Side-chain edits in a minibinder against a DUF503 domain-containing protein

The target was a DUF503 domain-containing protein from Thermotogota.

Target sequence: MNKPVCCKYEVTLRVDGLFSLKSKRSLVGRLKTVLGTRWKVCVCESHRQDDLKYIGLTIAYLASTRNQAEDILHRLGVALEEESNGIIESSELSTC

Starting binder: MTEEERDYLDPGKQMLAVFMQDPEDPVARELRRNLAGNIKAFMEEHGLEEDEELRELLRRAES

The predicted pose of the binder on its target:
Amino acid sequence: MNKPVCCKYEVTLRVDGLFSLKSKRSLVGRLKTVLGTRWKVCVCESHRQDDLKYIGLTIAYLASTRNQAEDILHRLGVALEEESNGIIESSELSTC
Amino acid sequence: MTEEERDYLDPGKQMLAVFMQDPEDPVARELRRNLAGNIKAFMEEHGLEEDEELRELLRRAES
């Protein structure tokens, strides 16, 4: 019986065009909502909270295999860049 | 409850339990609060009612 493993995807997005923390908070909220439509995914802003050029997120999800974990990570990365109109500058996949 | 609904809720409960193992980690706390909110929204959208076990789990996750 394979038990799924909790995976943690920490990502730093570089986003241009955020000129206030209010605007950043709104974008972060939208990212949380968009990603939350992906079942089994939860999101928090975990770093760079006061930096207008970056959004730091931690995203958690369950995966049963390494291949599944990496596929979900890739799809999350594409969604993050599309929704934020930003670029993933760094990322790390680990276990919870 | 449908199989699709169970396939969302069972892993969600599992993740909540994982994040509650480290109550002092601020990242784990924010993740479990986000997850609890997502579960509540899912249940409301699907017309599902929380049983006592789930209600208590969600309360602890949000505390």
């Amino acid at each position: 019986m394979n038990k799924p493993v909790c995976c943690k995807y920490e990502v730093t997005l570089r986003v241009d065009g955020l000129f206030s923390l209010k605007s950043k908070r709104s974008l972060v909220g939208r990212l949380k909502t968009v990603l939350g439509t992906r079942w089994k995914v939860c999101v928090c802003e975990s770093h760079r909270q006061d930096d207008l050029k970056y959004i730091g997120l931690t995203i958690a999800y369950l995966a049963s295999t390494r291949n599944q974990a990496e596929d979900i990570l890739h799809r999350l990365g594409v969604a993050l860049e599309e929704e934020s109109n930003g670029i993933i500058e760094s990322s790390e996949l680990s276990t919870c | 409850m449908t199989e699709e609904e169970r396939d969302y809720l069972d892993p969600g409960k599992q993740m909540l339990a994982v994040f509650m193992q480290d109550p002092e980690d601020p990242v784990a706390r924010e993740l479990r609060r986000n997850l609890a909110g997502n579960i509540k929204a899912f249940m409301e959208e699907h017309g599902l009612e929380e049983d006592e076990e789930l209600r208590e789990l969600l309360r602890r996750a949000e505390s």

All structures and binding effects below, however credible, were computed rather than measured.

Design 1. Q14N+V18I altered the binder's first helix, where Gln14 hydrogen-bonded to the backbone of target Pro4 and touched Leu62, while Val18 lay against target Cys6. With these edits, the complex was predicted to be far less stable. No reliable binding mode emerged. The shorter asparagine may have fallen short of Pro4, although the pair did not isolate either edit.

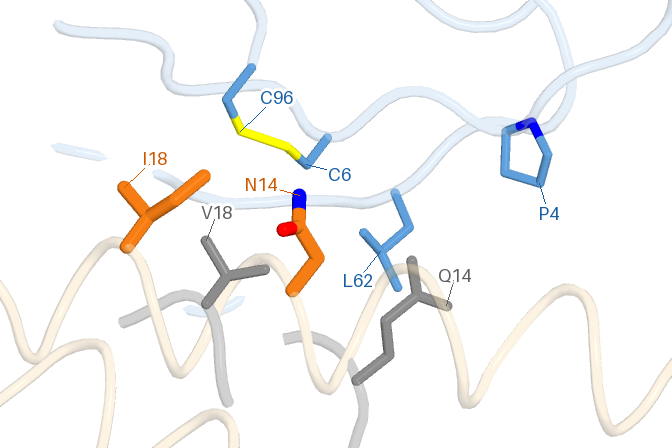
Q14N+V18I near target Pro4, Cys6 and Leu62, with old side chains gray, new ones orange and target residues blue, as in all close-ups. Here and below, any dashes link polar atoms that lie close in one sampled model; the text follows the consensus of the predictions, so the two can differ.

Design 2. M15W+F19D replaced two hydrophobic residues of helix 1. Met15 rested on target Ala60, Tyr61 and Leu62, and Phe19 on target Cys6, Cys42, Ala60 and Cys96. The variant's predicted affinity was much lower than that of the working design, still the starting sequence. Its placement was uncertain. A bulky indole, a carboxylate on a nonpolar surface, or both could have been responsible.

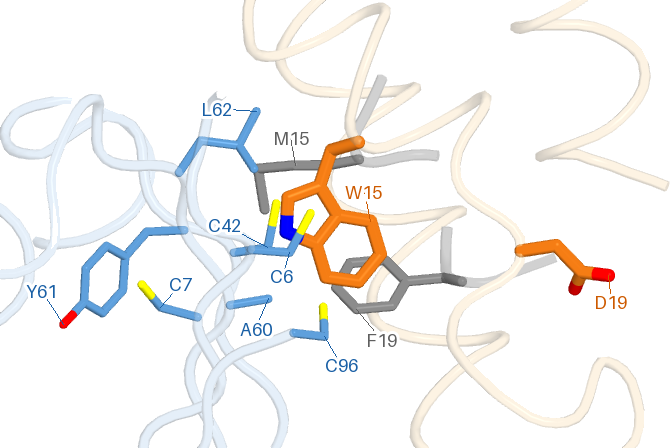
M15W+F19D with target Cys6, Cys42, Ala60, Tyr61 and Leu62.

Design 3. L31W+N38E changed helix 2, where Leu31 covered target Cys42, Val43, Cys44 and Thr58, and Asn38 hydrogen-bonded to the backbone of target Val41. Once both edits were made, the binder was expected to bind far worse. It could not be positioned with confidence. Tryptophan may have been too large to lie against the target's strands, and glutamate lacks asparagine's hydrogen-bond donor.

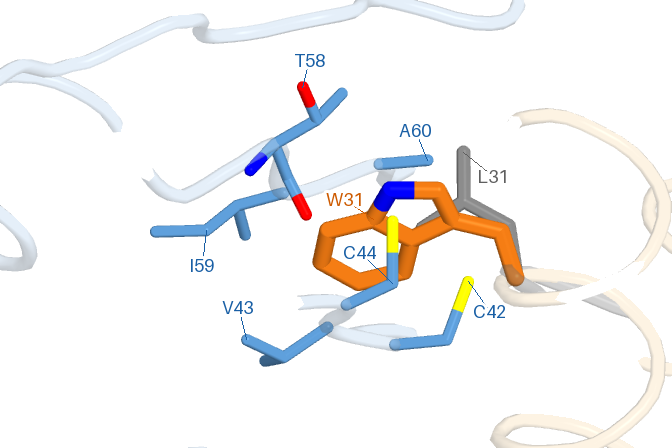
L31W, superimposed on the earlier pose, with target Cys42, Val43, Cys44 and Thr58.

Design 4. V27Y replaced a helix 2 valine that touched target Thr58. This edit likely gave a much poorer binder than the working design, according to the prediction. No dependable complex was obtained, perhaps because a large, rigid ring did not fit beside Thr58.

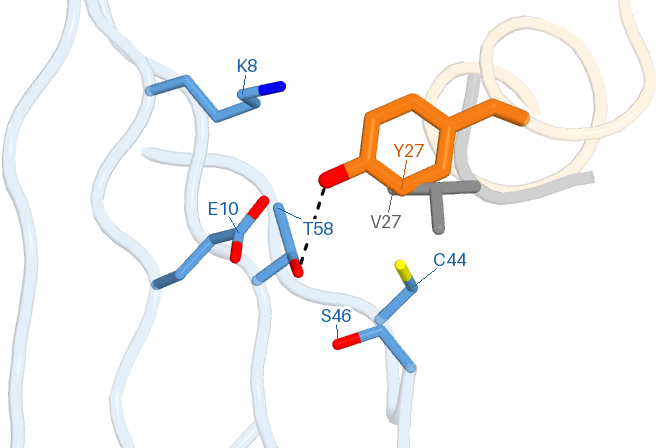
V27Y with target Lys8, Cys44, Ser46 and Thr58.

Design 5. P11W replaced a helix 1 proline whose only partner was target Leu62. Following the edit, the modelled complex showed greatly improved binding, and this became the working design. Trp11 kept Leu62 and extended over target Lys40, Val41 and Cys42. Broader nonpolar burial probably outweighed the loss of binder Phe19's contacts with target Cys6 and Cys96 and of binder Asn38's bond to target Val41.

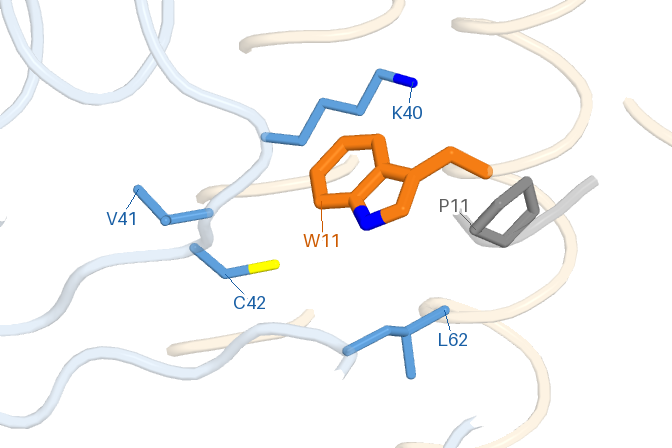
P11W with target Lys40, Val41, Cys42 and Leu62.

Design 6. M15Y+E30A edited binder Met15, then touching target Cys6, Ala60, Tyr61 and Leu62, and Glu30 in helix 2, which lay on target Cys44. In predicted binding, the working design held a large advantage. Ala30 still reached Cys44. Tyr15 hydrogen-bonded to the backbone of target Lys40 and Leu62 but left Cys6 and Ala60, while binder Trp11 lost target Val41 and Leu62. The new bonds may not have repaid the disturbed packing.

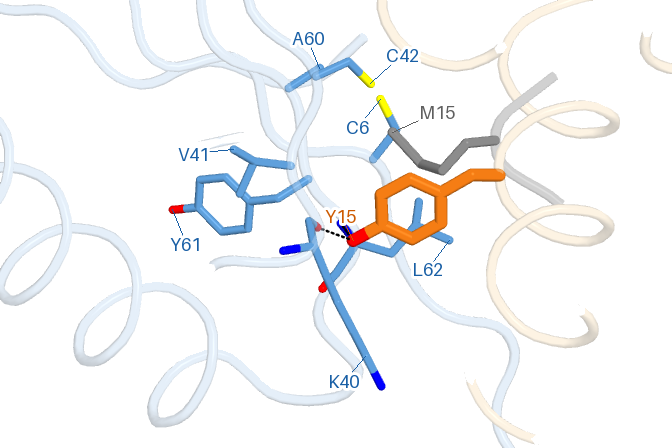
M15Y with target Cys6, Lys40, Ala60, Tyr61 and Leu62.

Design 7. L31A+L54F combined an edit at binder Leu31, seated on target Cys42, Val43, Cys44 and Thr58, with one at Leu54 in helix 3, which had no lasting target contact. With both in place, the computed complex was far less stable. Ala31 only grazed Cys42 and Cys44, binder Val27 lost target Thr58, and Phe54 stayed off the interface. A gap left by the leucine was the likelier cause, though an effect of Phe54 on the fold was not excluded.

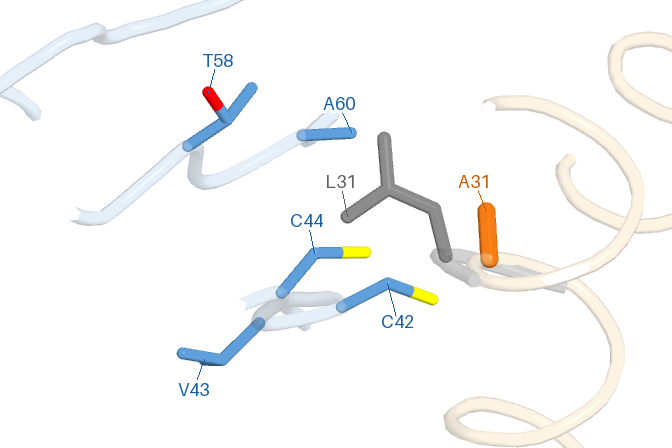
L31A with target Cys42, Val43, Cys44 and Thr58.

Design 8. L31I+N38Q exchanged the same leucine for its isomer and lengthened binder Asn38, which then touched target Gly36. Predicted affinity was lower than for the working design. Gln38 hydrogen-bonded to the backbone of target Gly36 and Val41, but Ile31 traded all of leucine's partners for target Lys8 and Ala60. Binder Trp11, Phe19 and Val27 also lost target Leu62, Cys42 and Thr58, respectively. This suggested a shifted fit that the added hydrogen bonds did not offset.

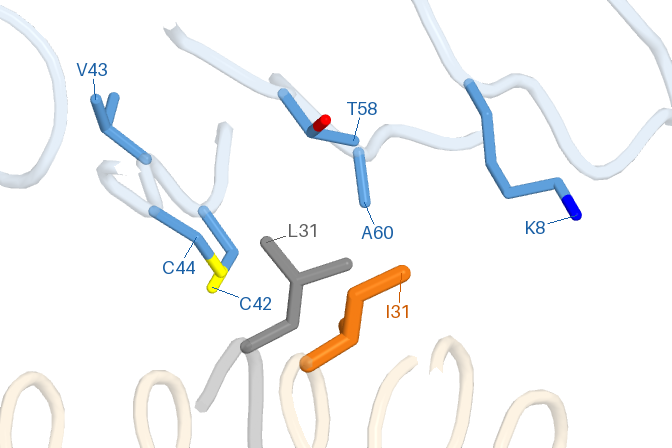
L31I with target Lys8, Cys42, Cys44, Thr58 and Ala60.

Design 9. V18I+D22N enlarged binder Val18, which touched target Cys6, and neutralized Asp22, a loop residue without a steady partner. When these edits were made, the binder was predicted to bind better, and both were carried forward. Ile18 remained on Cys6 and Asn22 stayed free, so the contacts did not explain the gain or assign it to either edit. Isoleucine's acceptance here did cast suspicion on Q14N in design 1, albeit in a different background.

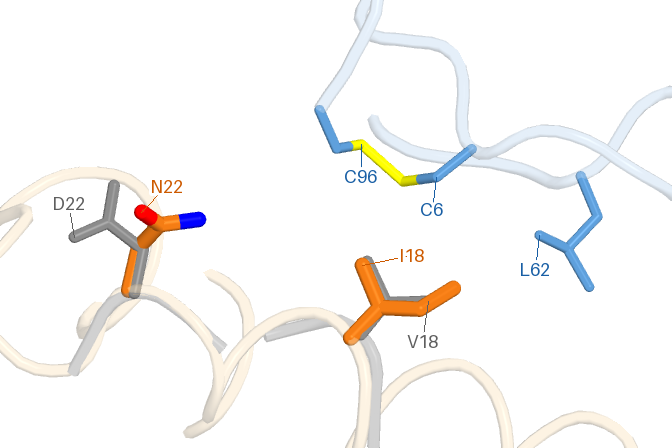
V18I+D22N with target Cys6, Leu62 and Cys96.

Design 10. N22E+A28Y changed binder Asn22 in the loop and Ala28 in helix 2, neither of which consistently met the target. The modelled binder was likely on par with the working design, which was retained. Tyr28 lay against the target's terminal Cys96 and hydrogen-bonded to its backbone, Glu22 found no partner, and binder Met15 lost target Cys6. A contact with a possibly mobile chain end may have been worth little.

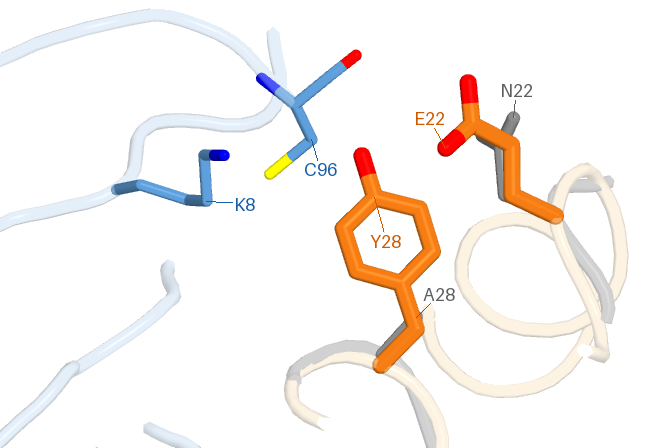
N22E+A28Y with target Lys8 and Cys96.

Design 11. W11I+M15W moved the tryptophan one turn along helix 1. Trp11 had covered target Lys40, Val41, Cys42 and Leu62, and Met15 target Cys6, Ala60, Tyr61 and Leu62. Following these edits, predicted binding was severely impaired. No convincing pose was found. Isoleucine probably could not span the tryptophan's patch, and an indole at position 15 may have crowded the strands, as suspected in design 2.

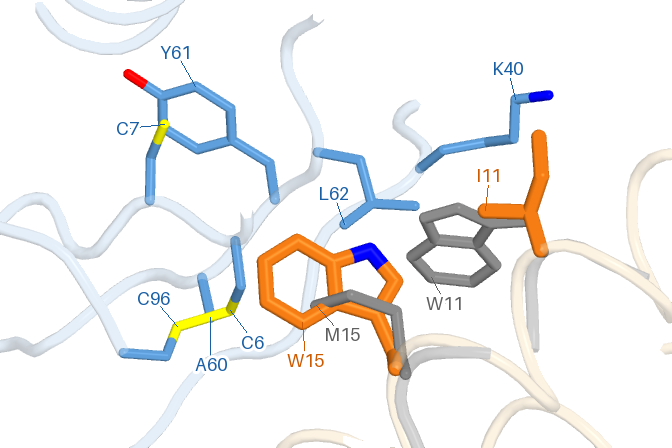
W11I+M15W, superimposed on the earlier pose, with target Cys6, Lys40, Ala60, Tyr61 and Leu62.

Design 12. F19R replaced the binder phenylalanine lying on target Cys42 and Ala60. The computed comparison strongly favored the working design. The variant had no well-defined position on the target. Together with the aspartate in design 2, this suggested that the nonpolar patch accommodated neither charge.

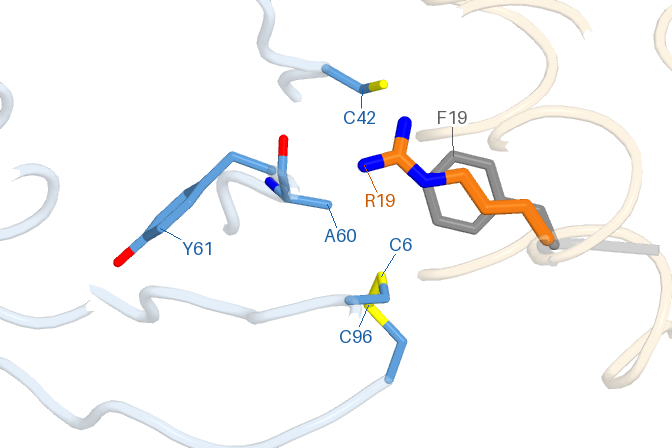
F19R, superimposed on the earlier pose, with target Cys6, Cys42, Ala60 and Tyr61.

Design 13. V27Q returned to the binder valine beside target Thr58. With this edit, the complex was expected to be about as stable as before, and valine was kept. Gln27 still touched Thr58 and hydrogen-bonded to it and to target Lys8, while binder Leu31 lost Thr58. A flexible amide apparently fitted where tyrosine had not, but its bonds may only have replaced those to water.

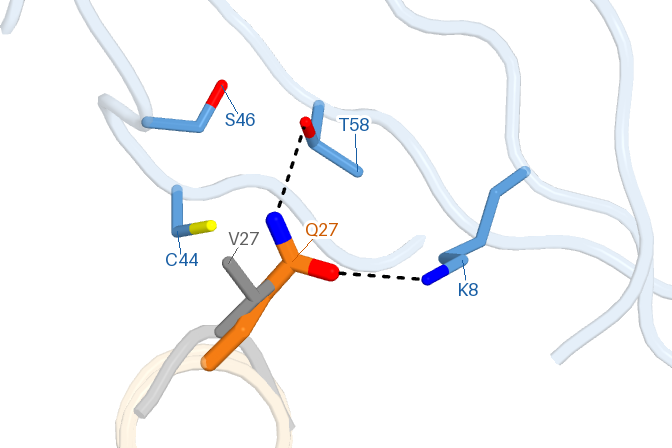
V27Q with target Lys8, Cys44, Ser46 and Thr58.

Design 14. N34R replaced a helix 2 asparagine that touched target Val43 and hydrogen-bonded to its backbone. The variant's predicted affinity fell far below that of the working design. Arg34 gave up Val43, hydrogen-bonded to target Thr33 and lay against target Lys32, bringing two positive charges together. Repulsion and the missing backbone bond probably both contributed, and binder Met15 and Leu31 also lost target Cys6 and Thr58, respectively.

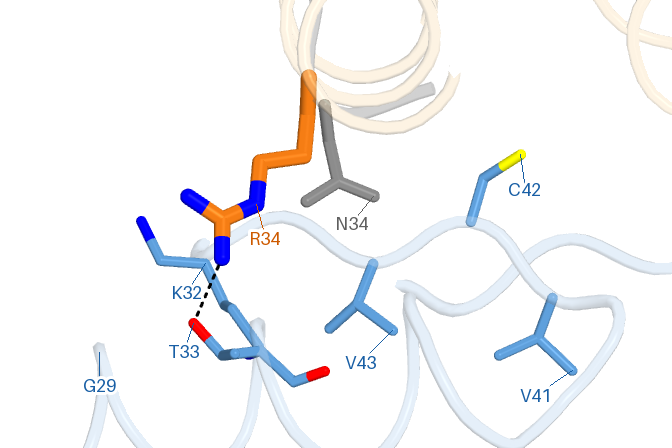
N34R with target Lys32, Thr33, Cys42 and Val43.

Design 15. D25S changed a loop aspartate just before the binder's second helix, with no persistent target contact. Once it was made, the binder was predicted to bind better, and it became the working design. Ser25 did not reach the target either. Binder Asn34 gained target Cys42 and Asn38 regained its bond to the target Val41 backbone, whereas binder Met15 lost target Cys6 and Tyr61, and Leu31 lost target Thr58. The loop may have reseated helix 2, an indirect effect at most.

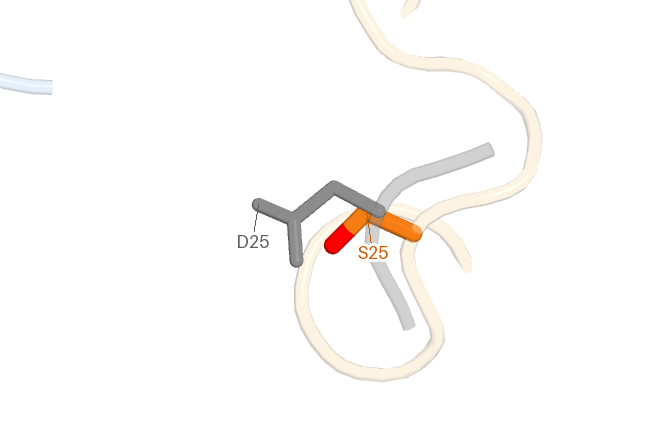
D25S, with no target residue near enough to be drawn.

Design 16. W11Y substituted another aromatic residue for the binder tryptophan on target Lys40, Val41, Cys42 and Leu62. By prediction, the variant was likely on par with the working design, which kept Trp11. Tyr11 touched Lys40 and Leu62 and hydrogen-bonded to the Val41 backbone. That bond may have compensated for the smaller ring.

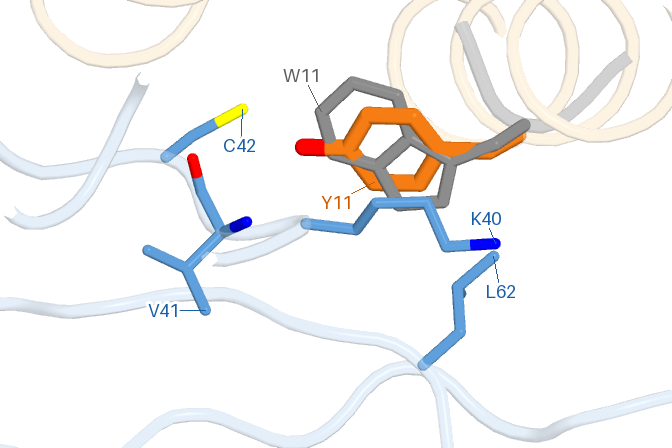
W11Y with target Lys40, Val41, Cys42 and Leu62.

Design 17. M15F replaced binder Met15, by then resting on target Cys42, Ala60 and Leu62. Following the edit, the modelled complex showed heavily impaired binding. Phe15 kept these partners and added target Tyr61, while binder Tyr8 lost target Lys40. The contacts hardly explained so large a drop. Since every design with an aromatic residue here fared poorly, the site may have needed methionine's slim, flexible shape.

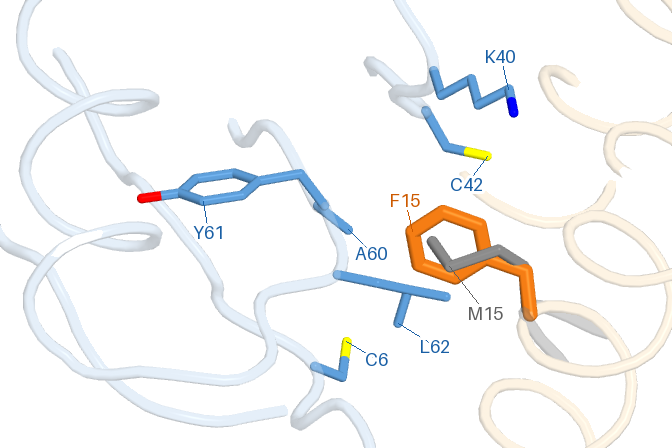
M15F with target Cys42, Ala60, Tyr61 and Leu62.

Design 18. E30S shortened the binder glutamate lying on target Cys44. In predicted binding it roughly tied with the working design and was not adopted. Ser30 maintained the contact, although binder Asn38 lost target Gly36. The glutamate's length and charge thus seemed dispensable, which pointed toward M15Y as the main liability in design 6.

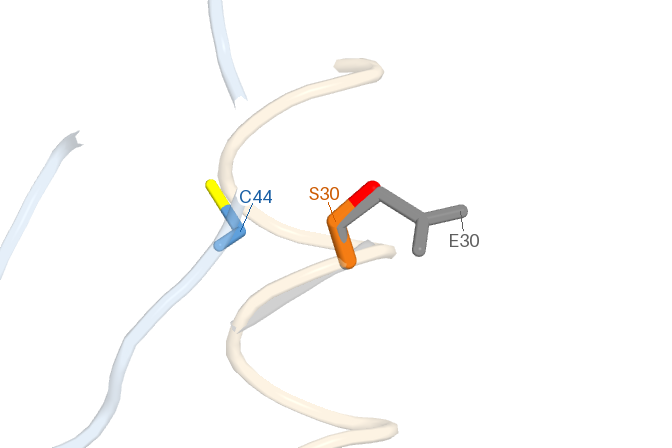
E30S with target Cys44.

The best design overall was design 15, carrying P11W+V18I+D22N+D25S. It was predicted to bind far better than the starting sequence, with a confidently modelled interface.

Final binder: MTEEERDYLDWGKQMLAIFMQNPESPVARELRRNLAGNIKAFMEEHGLEEDEELRELLRRAES

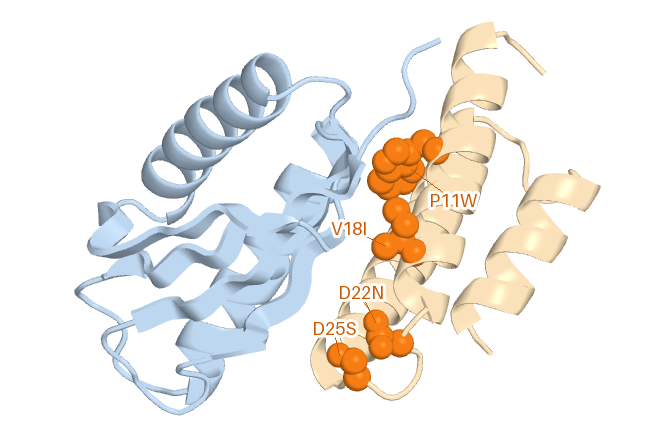
The whole final complex, with the target pale blue, the binder pale orange and side chains differing from the start as orange spheres.

The predictions favored close nonpolar packing of two binder helices on the target's strands around Cys42, Ala60 and Leu62. In helix 1, this meant tryptophan or tyrosine at position 11, reaching target Lys40 and Val41, flexible methionine at 15, isoleucine at 18 on target Cys6, and phenylalanine at 19. Binder Gln14 lay on target Leu62, while binder Asp7 formed a salt bridge with target Lys40 and binder Tyr8 rested against that lysine. In helix 2, leucine was preferred at 31, with Leu35 also on target Cys42, and Asn34 and Asn38 hydrogen-bonded to the backbone of target Val43 and Val41. Position 27 accepted valine or glutamine, position 30 glutamate or serine, and the loop benefited from serine at 25 without direct contact.

The predictions disfavored aromatic rings at binder positions 15 and 27, a charge at 19, and arginine at 34 beside target Lys32. Designs that shortened Gln14 or replaced Leu31 also fared poorly, although only paired edits tested them. Extra hydrogen bonds alone were no sign of better predicted binding, especially when existing packing was disturbed.